# Side-chain swaps in a minibinder for a Gemmatimonadota lipocalin-like protein

The target is a lipocalin-like domain-containing protein from Gemmatimonadota.

Target sequence: MNVHRVASHAAAWCGVVALVGCAKADNKADSAAAVSAASTPATTTTAAATMPAPIALADVAGTWKVRAVPTSGSDTAATETTLTATSTTEGWSTKFANGLVVPQKVTVAGDSIVTESAAPYKSVRRKGVTVTTRGVYRKEGDKLVGTVTAHYTVKGPDSVVVLRSEATKQP

Starting binder sequence: SEEEILEEIEELKEKMEELKEELKEAVKNSDSEELKDLLEDIKQNYNSFLYFKKQGSIKMSLEDYQEQFDDIYEEFLEIMKELQ

Predicted structure:
């Protein structure tokens, strides 16, 4: 087995036609106001009045080094990957250390980016098992911080793993 | 140039298709678990490449797919040499 890099430069080219479906569409089935009002009936402050601005994909476009650590279970080893992010919801991928490239479906949900593996893929952590993943990230300073949920195609309690994930933008 | 990149995309697609067919034939001719695993790798590589090609966004990851193809191809050659 050898690992060689044969690199042909590809010009980064990404369509800016992101569909409007960013979840700014109000994940405000606004029971939230009722929760705030439960403590002080005279004062109802809608949480929506303080909602963070929607995340702008142009601000996250680039290459990110991602470190993900399981939050439970016996296998606490970190997984390090490379996330390719674009200024639209298209062209996103995760590349694993073994070279596997997994396309990501991306949507914007308020201040968060939701990523989903585009199809089941061969797990890097578990030989012979396929997995799908869903991540939710927000920008914290210069980092993306989030949670990834991995769904393995096995039965039992080990079929779902939650990981904490941090991404640092590469130069 | 745009035309050179489009040519690279089509060339890689063809190479992946060829390797996939070669691996299918090799798996038929040998009961090798290594070849079966590698066949699944090229299938996955090809299908995810096609996903981005259909989306019109393959340029973002073209180099990554070329690198993965090269790794799979080199491993194929090594396995076939050992089976001689």
């Amino acid at each position: 087995m050898n690992v060689h890099r044969v690199a042909s430069h590809a010009a980064a080219w990404c369509g800016v036609v992101a569909l409007v479906g960013c979840a700014k569409a109000d994940n405000k089935a606004d029971s939230a106001a009722a929760v705030s009002a439960a403590s002080t009936p005279a004062t109802t402050t809608t949480a929506a009045a303080t909602m963070p601005a929607p995340i702008a994909l142009a601000d996250v476009a680039g290459t990110w080094k991602v470190r993900a650590v399981p939050t439970s279970g016996s296998d606490t080893a970190a997984t390090e990957t490379t996330l390719t992010a674009t200024s639209t919801t298209e062209g996103w991928s995760t590349k694993f250390a073994n070279g596997l490239v997994v396309p990501q479906k991306v949507t914007v949900a308020g201040d968060s980016i939701v990523t989903e593996s585009a199809a089941p893929y061969k797990s890097v952590r578990r030989k012979g098992v396929t997995v799908t993943t869903r991540g939710v990230y927000r920008k914290e300073g210069d980092k993306l911080v989030g949670t990834v949920t991995a769904h393995y195609t096995v039965k039992g309690p080990d079929s779902v793993v939650v990981l904490r994930s941090e991404a640092t933008k590469q130069p | 140039s745009e035309e050179e990149i489009l040519e690279e995309i089509e060339e890689l697609k063809e190479k992946m298709e060829e390797l996939k067919e070669e691996l299918k034939e090799a798996v038929k001719n040998s009961d090798s678990e290594e070849l079966k695993d590698l066949l699944e790798d090229i299938k996955q590589n090809y299908n995810s490449f096609l996903y981005f090609k259909k989306q019109g966004s393959i340029k973002m990851s073209l180099e990554d797919y070329q690198e993965q193809f090269d790794d799979i191809y080199e491993e194929f050659l090594e396995i076939m040499k050992e089976l001689q």

All structures and binding outcomes here are computed predictions, with no measurements behind them.

## Helix 3 of the binder

The first design carries E74N, replacing a helix 3 glutamate that only grazes target Asn2. Set against the starting binder, which is the initial working design, its predicted binding is indistinguishable. Asn74 makes no lasting contact and the binder moves on the target, so the original touch probably contributes little. The swap is not kept.

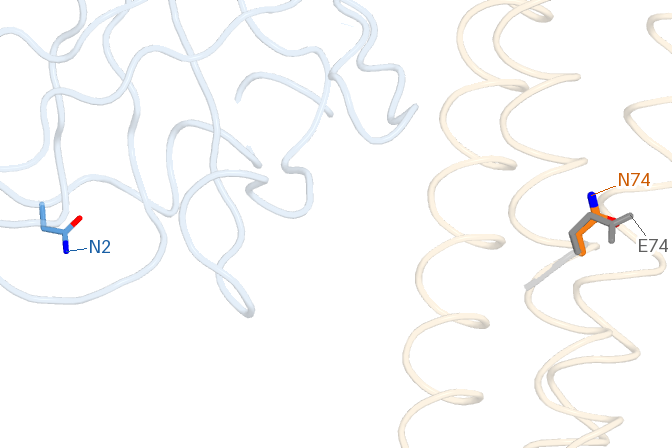
E74N near target Asn2, with the old side chain gray, the new one orange and target residues blue. Throughout, dashed lines are the polar contacts of just the one model drawn; the text follows the consensus of the predictions, so the two can differ.

E74Q removes the same glutamate's charge while preserving its length. This binder is predicted to bind about as strongly as the working design. Gln74 also stays clear of the target, again suggesting a peripheral position, and Glu74 remains.

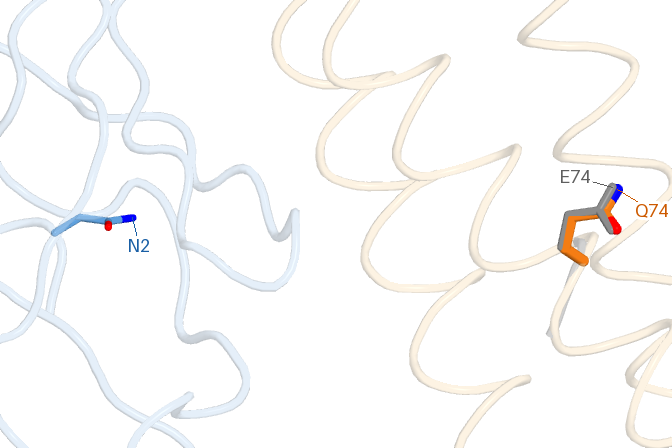
E74Q near target Asn2.

D64E lengthens an aspartate that lies against target Lys95 and forms a salt bridge with it. Modelled target engagement is greatly reduced. No reliable bound arrangement emerges, so contacts cannot explain the loss, although charge alone is evidently insufficient. The swap is rejected.

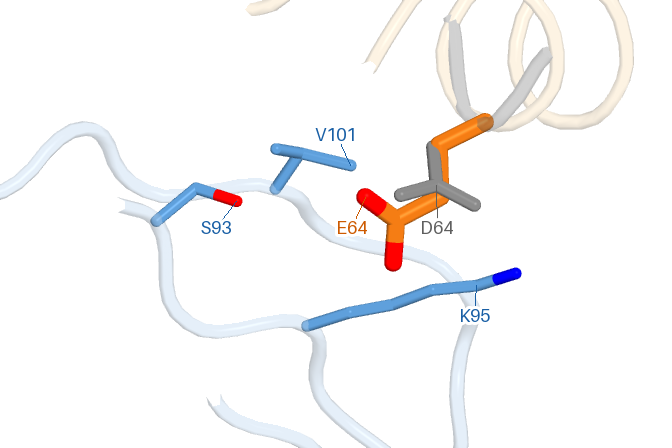
D64E overlaid on the working design's pose, with target Ser93, Lys95 and Val101.

E2N + D64E + E78M combines that change at the Lys95 contact with swaps of two glutamates, in helices 1 and 3, that lie off the interface. The predicted hold on the target loosens sharply. Asn2 and Met78 of the binder touch nothing on the target, while Glu64 meets Lys95 without a salt bridge. The binder moves, and its Ser61 loses a hydrogen bond to target Ser93. D64E is the likely cause, given its effect alone, and none of the swaps is kept.

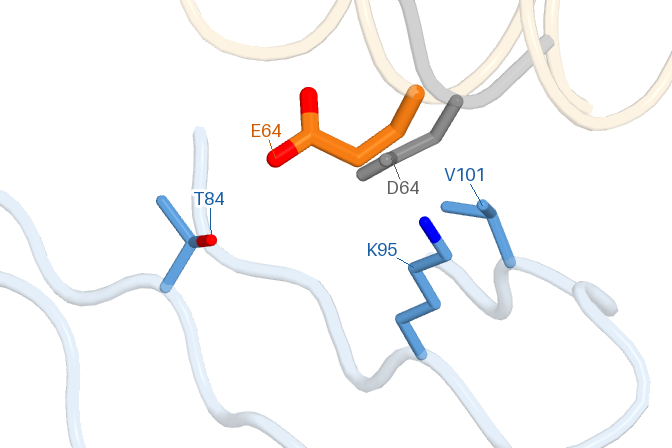
D64E with target Thr84, Lys95 and Val101.

D64P replaces the same Lys95 partner with an uncharged proline. The binder is expected to bind about as readily as before. It adopts a different pose, however, with Pro64 away from the target, so the tie says little about the salt bridge's value in the original arrangement. Asp64 stays.

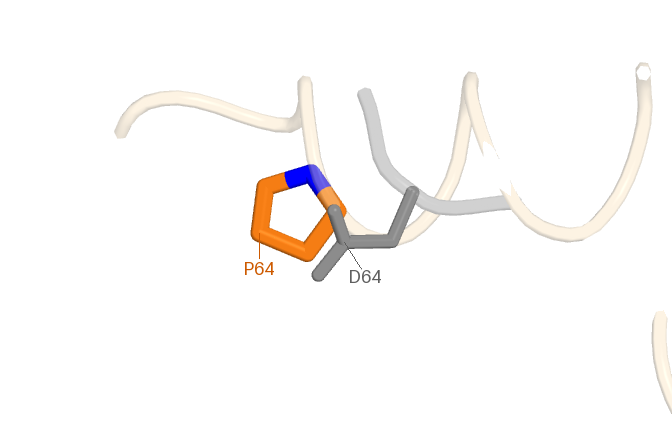
D64P, with the earlier binder overlaid on the new pose and no target residue near enough to draw.

S61N + E63M + D70E changes the serine bonded to target Ser93 and two helix 3 residues outside the interface. Against the working design, predicted binding is far inferior, and the model cannot place the binder with confidence. Crowding at position 61 is plausible, but the swaps cannot be separated. All are dropped.

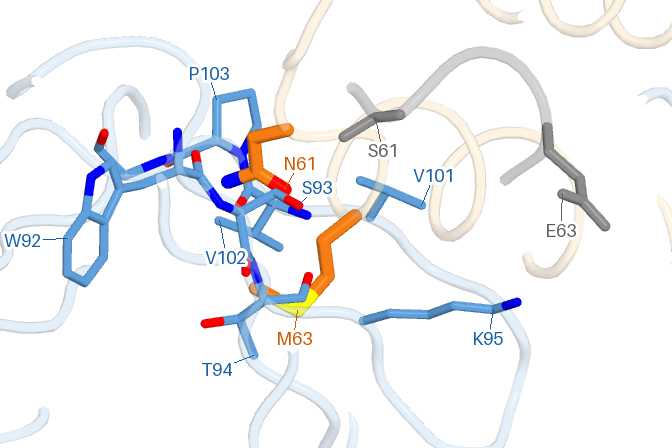
S61N and E63M overlaid on the working design's pose, with target residues including Trp92, Ser93, Lys95 and Val101.

## Around target Gly91 and Ser93

S57T adds a methyl group to a helix 3 serine that brushes target Gly91. This binder is predicted to bind more strongly and becomes the working design. Thr57 rests against target Glu90 and Gly91, probably filling space beside this loop. As the binder resettles, its Asp64 gains contact with target Val101, and its Ser61 gives up the hydrogen bond to Ser93.

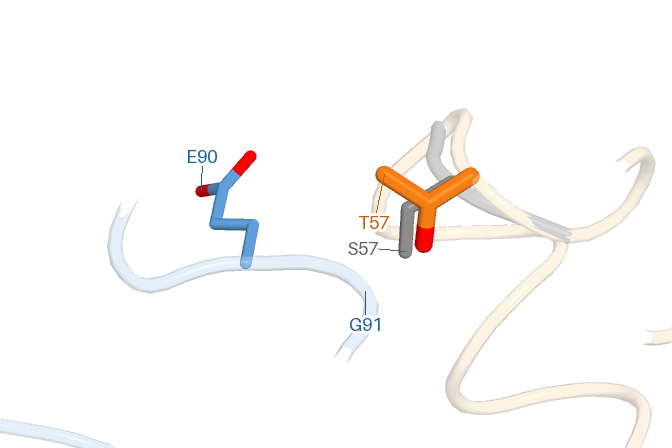
S57T with target Glu90 and Gly91.

S61F places an aromatic ring on a serine that now has no persistent target contact. Computed engagement falls steeply, with no dependable bound structure. Since the hydrogen bond is already gone, bulk is the likelier problem, consistent with the earlier design containing Asn61. Ser61 is retained.

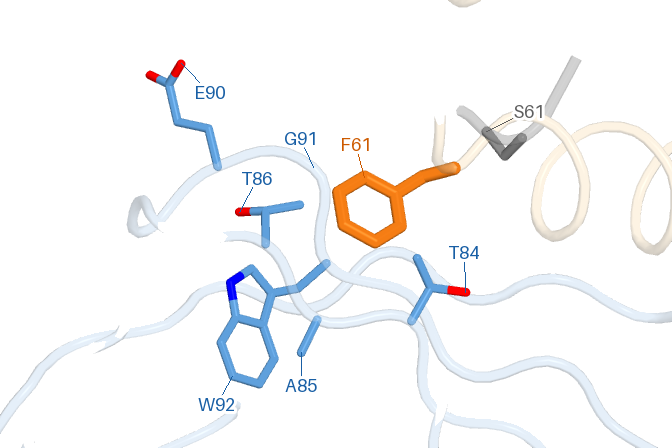
S61F overlaid on the working design's pose, with target residues including Thr86, Glu90, Gly91 and Trp92.

F52L replaces a helix 2 ring that covers target Gly91, Trp92, Ser93 and Pro103. The modelled hold loosens greatly. Leu52 reaches only Gly91 and Pro103, the binder is displaced, and its Asp64 leaves target Val101. Leucine is hydrophobic but apparently lacks the broad, flat face this patch needs, so Phe52 stays.

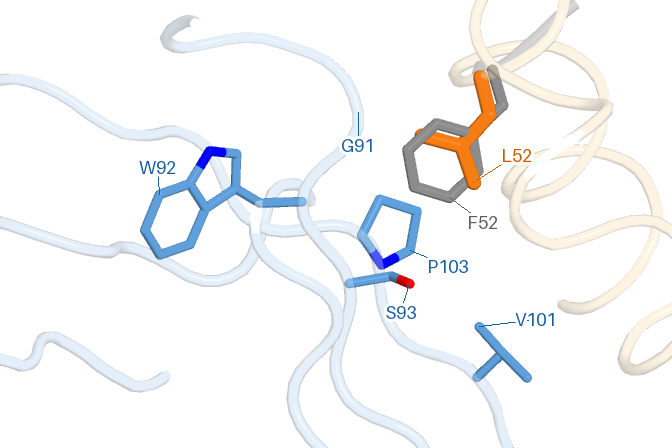
F52L with target Gly91, Trp92, Ser93, Val101 and Pro103.

## Charged side chains

D64E is next tested in the Thr57 background, where Asp64 touches target Val101 and pairs with Lys95. The binder is predicted to bind far less readily. In an altered pose, Glu64 only skims both residues and forms no salt bridge. The extra methylene seems to misplace the carboxylate, and the swap is again rejected.

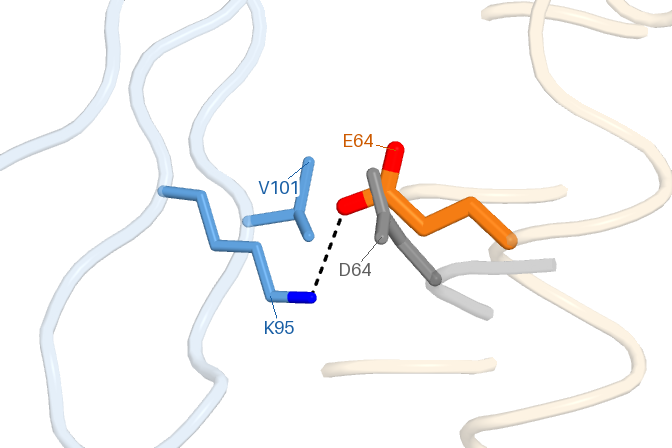
D64E with target Lys95 and Val101.

D41Q neutralizes and lengthens the helix 2 aspartate that forms a salt bridge with target Lys122. Compared with the working design, modelled binding is far inferior. Gln41 finds no target partner, suggesting that the charge pair is an important anchor. Asp41 stays.

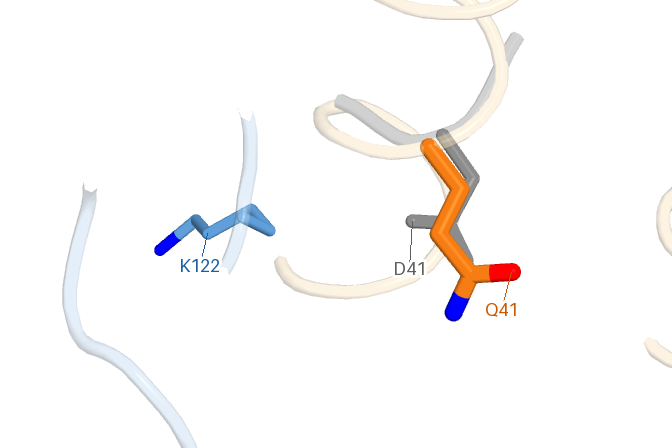
D41Q with target Lys122.

D71K reverses the charge of a helix 3 residue that does not engage the target. This binder is computed to bind more strongly and becomes the working design. Lys71 donates a hydrogen bond to the backbone of target Asn98. Its length and amino group probably reach a carbonyl that aspartate cannot use.

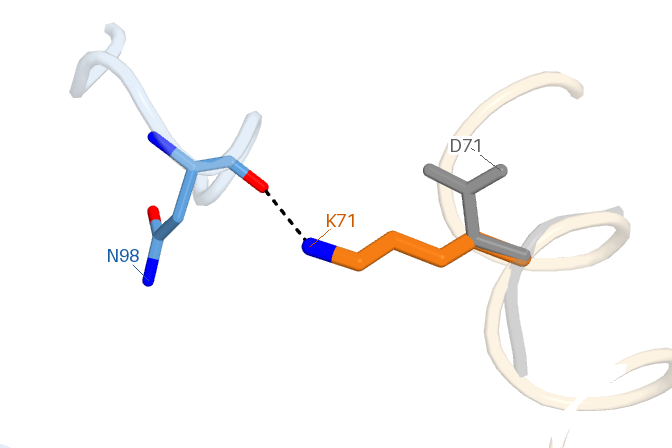
D71K with target Asn98.

## Contacts with the Glu90 and Asn98 loops

D41M + F52Y + Q55S alters three helix 2 residues: the partner of target Lys122, the ring over target Gly91 to Ser93 and Pro103, and a glutamine that lies against target Glu90 and bonds to the Gly91 backbone. Predicted engagement is greatly reduced, and no trustworthy pose is obtained. Losing the Asp41 charge could suffice, as D41Q suggests, but the individual effects are unresolved. None is carried forward.

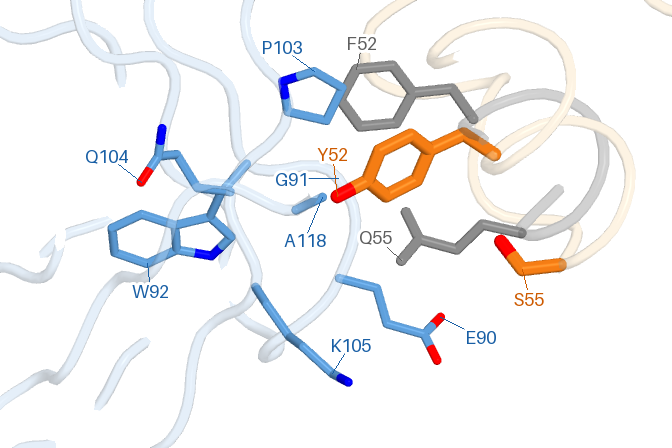
F52Y and Q55S with target residues including Glu90, Gly91, Trp92 and Pro103.

L12F + Y65F + Q68Y changes a helix 1 leucine outside the interface and two helix 3 residues. Tyr65 touches target Val101, while Gln68 touches target Gly99 and bonds to the Leu100 backbone. The predicted hold tightens, and this becomes the working design.

Phe12 stays off the target, Phe65 keeps the Val101 contact, and Tyr68 trades the hydrogen bond for contact across Asn98, Gly99 and Leu100. Binder Ser48 loses a bond to the target's Val101 backbone, and binder Tyr51 and Asp64 part from Lys105 and Val101, respectively. The wider aromatic coverage may outweigh these losses, though no single swap can be credited.

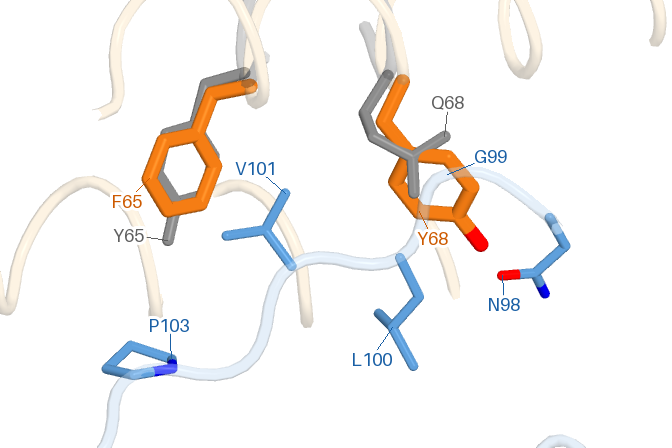
Q68Y and Y65F with target Asn98, Gly99, Leu100, Val101 and Pro103.

Q55Y substitutes a ring for the glutamine that contacts target Glu90 and the Gly91 backbone. The binder is expected to bind much less readily. Tyr55 merely grazes Glu90, the backbone hydrogen bond disappears, and binder Met60 leaves target Thr86 as the complex rearranges. This site probably favors a flexible amide, and Gln55 remains.

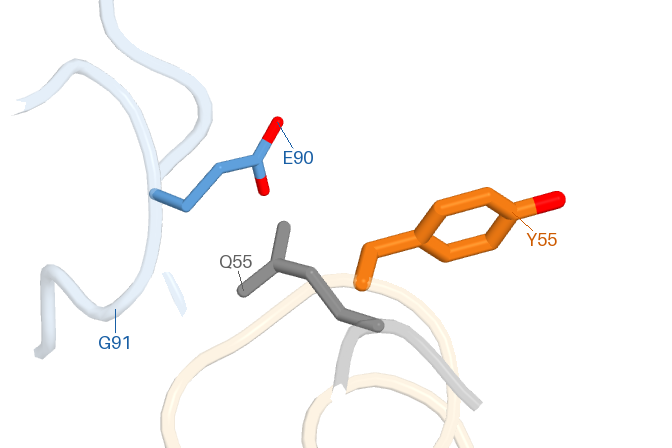
Q55Y with target Glu90 and Gly91.

M60Q makes the helix 3 residue resting on target Thr86 more polar. Against the working design, predicted binding is far inferior. Gln60 does not engage the target, the binder moves, and its Tyr68 loses target Asn98. Methionine's nonpolar contact may help position the whole helix, so Met60 stays.

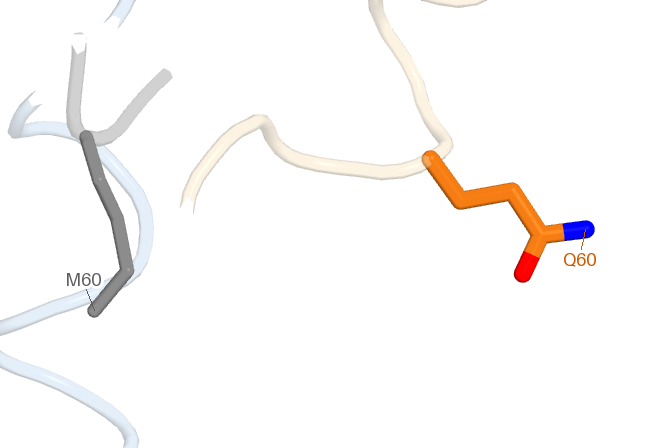
M60Q, with the earlier binder overlaid on the new pose and no target residue near enough to draw.

## The complete interface

The best design carries L12F + S57T + Y65F + Q68Y + D71K. It is predicted to bind far better than the starting binder, with a confidently modelled interface, although the Lys71 hydrogen bond is not among its persistent contacts.

Final binder sequence: SEEEILEEIEEFKEKMEELKEELKEAVKNSDSEELKDLLEDIKQNYNSFLYFKKQGTIKMSLEDFQEYFDKIYEEFLEIMKELQ

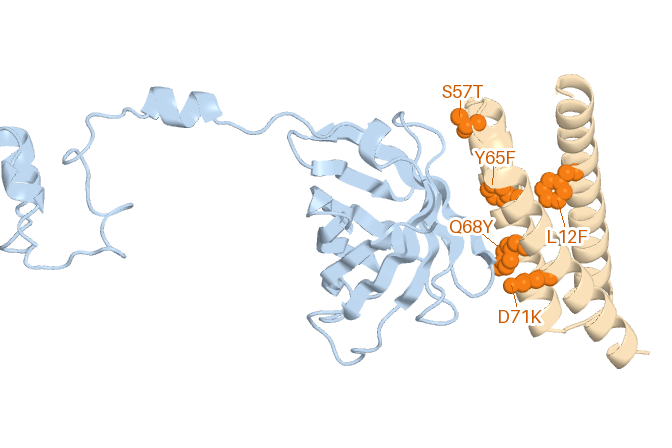
The final complex, with the target pale blue, the binder pale orange and side chains that differ from the start as orange spheres.

## What this target wants

On binder helix 2, the predictions favor Asp41 opposite target Lys122, the Phe52 ring over Gly91 to Ser93 and Pro103, and the Gln55 amide at the Gly91 backbone. Binder Gln44, Ser48 and Tyr51 also contact the target throughout Leu100, Pro103, Ala118, Tyr121 and Lys122, but their roles are untested.

On binder helix 3, they favor threonine at 57 beside target Glu90 and Gly91, nonpolar Met60 on target Thr86, a small residue at 61, and lysine at 71. In this pose, target Lys95 pairs with the short binder Asp64 and with the untested Glu67. Binder Phe65 and Tyr68 cover target Asn98 to Val101 and are favored as a set with Phe12.

The predictions argue against neutralizing Asp41, shrinking Phe52, putting a ring at 55 or 61, making Met60 polar, or lengthening Asp64 to glutamate. The swaps tried at 74 make little difference. Preserving charge or hydrophobicity is not enough on this surface, where side-chain length and shape appear to matter as well.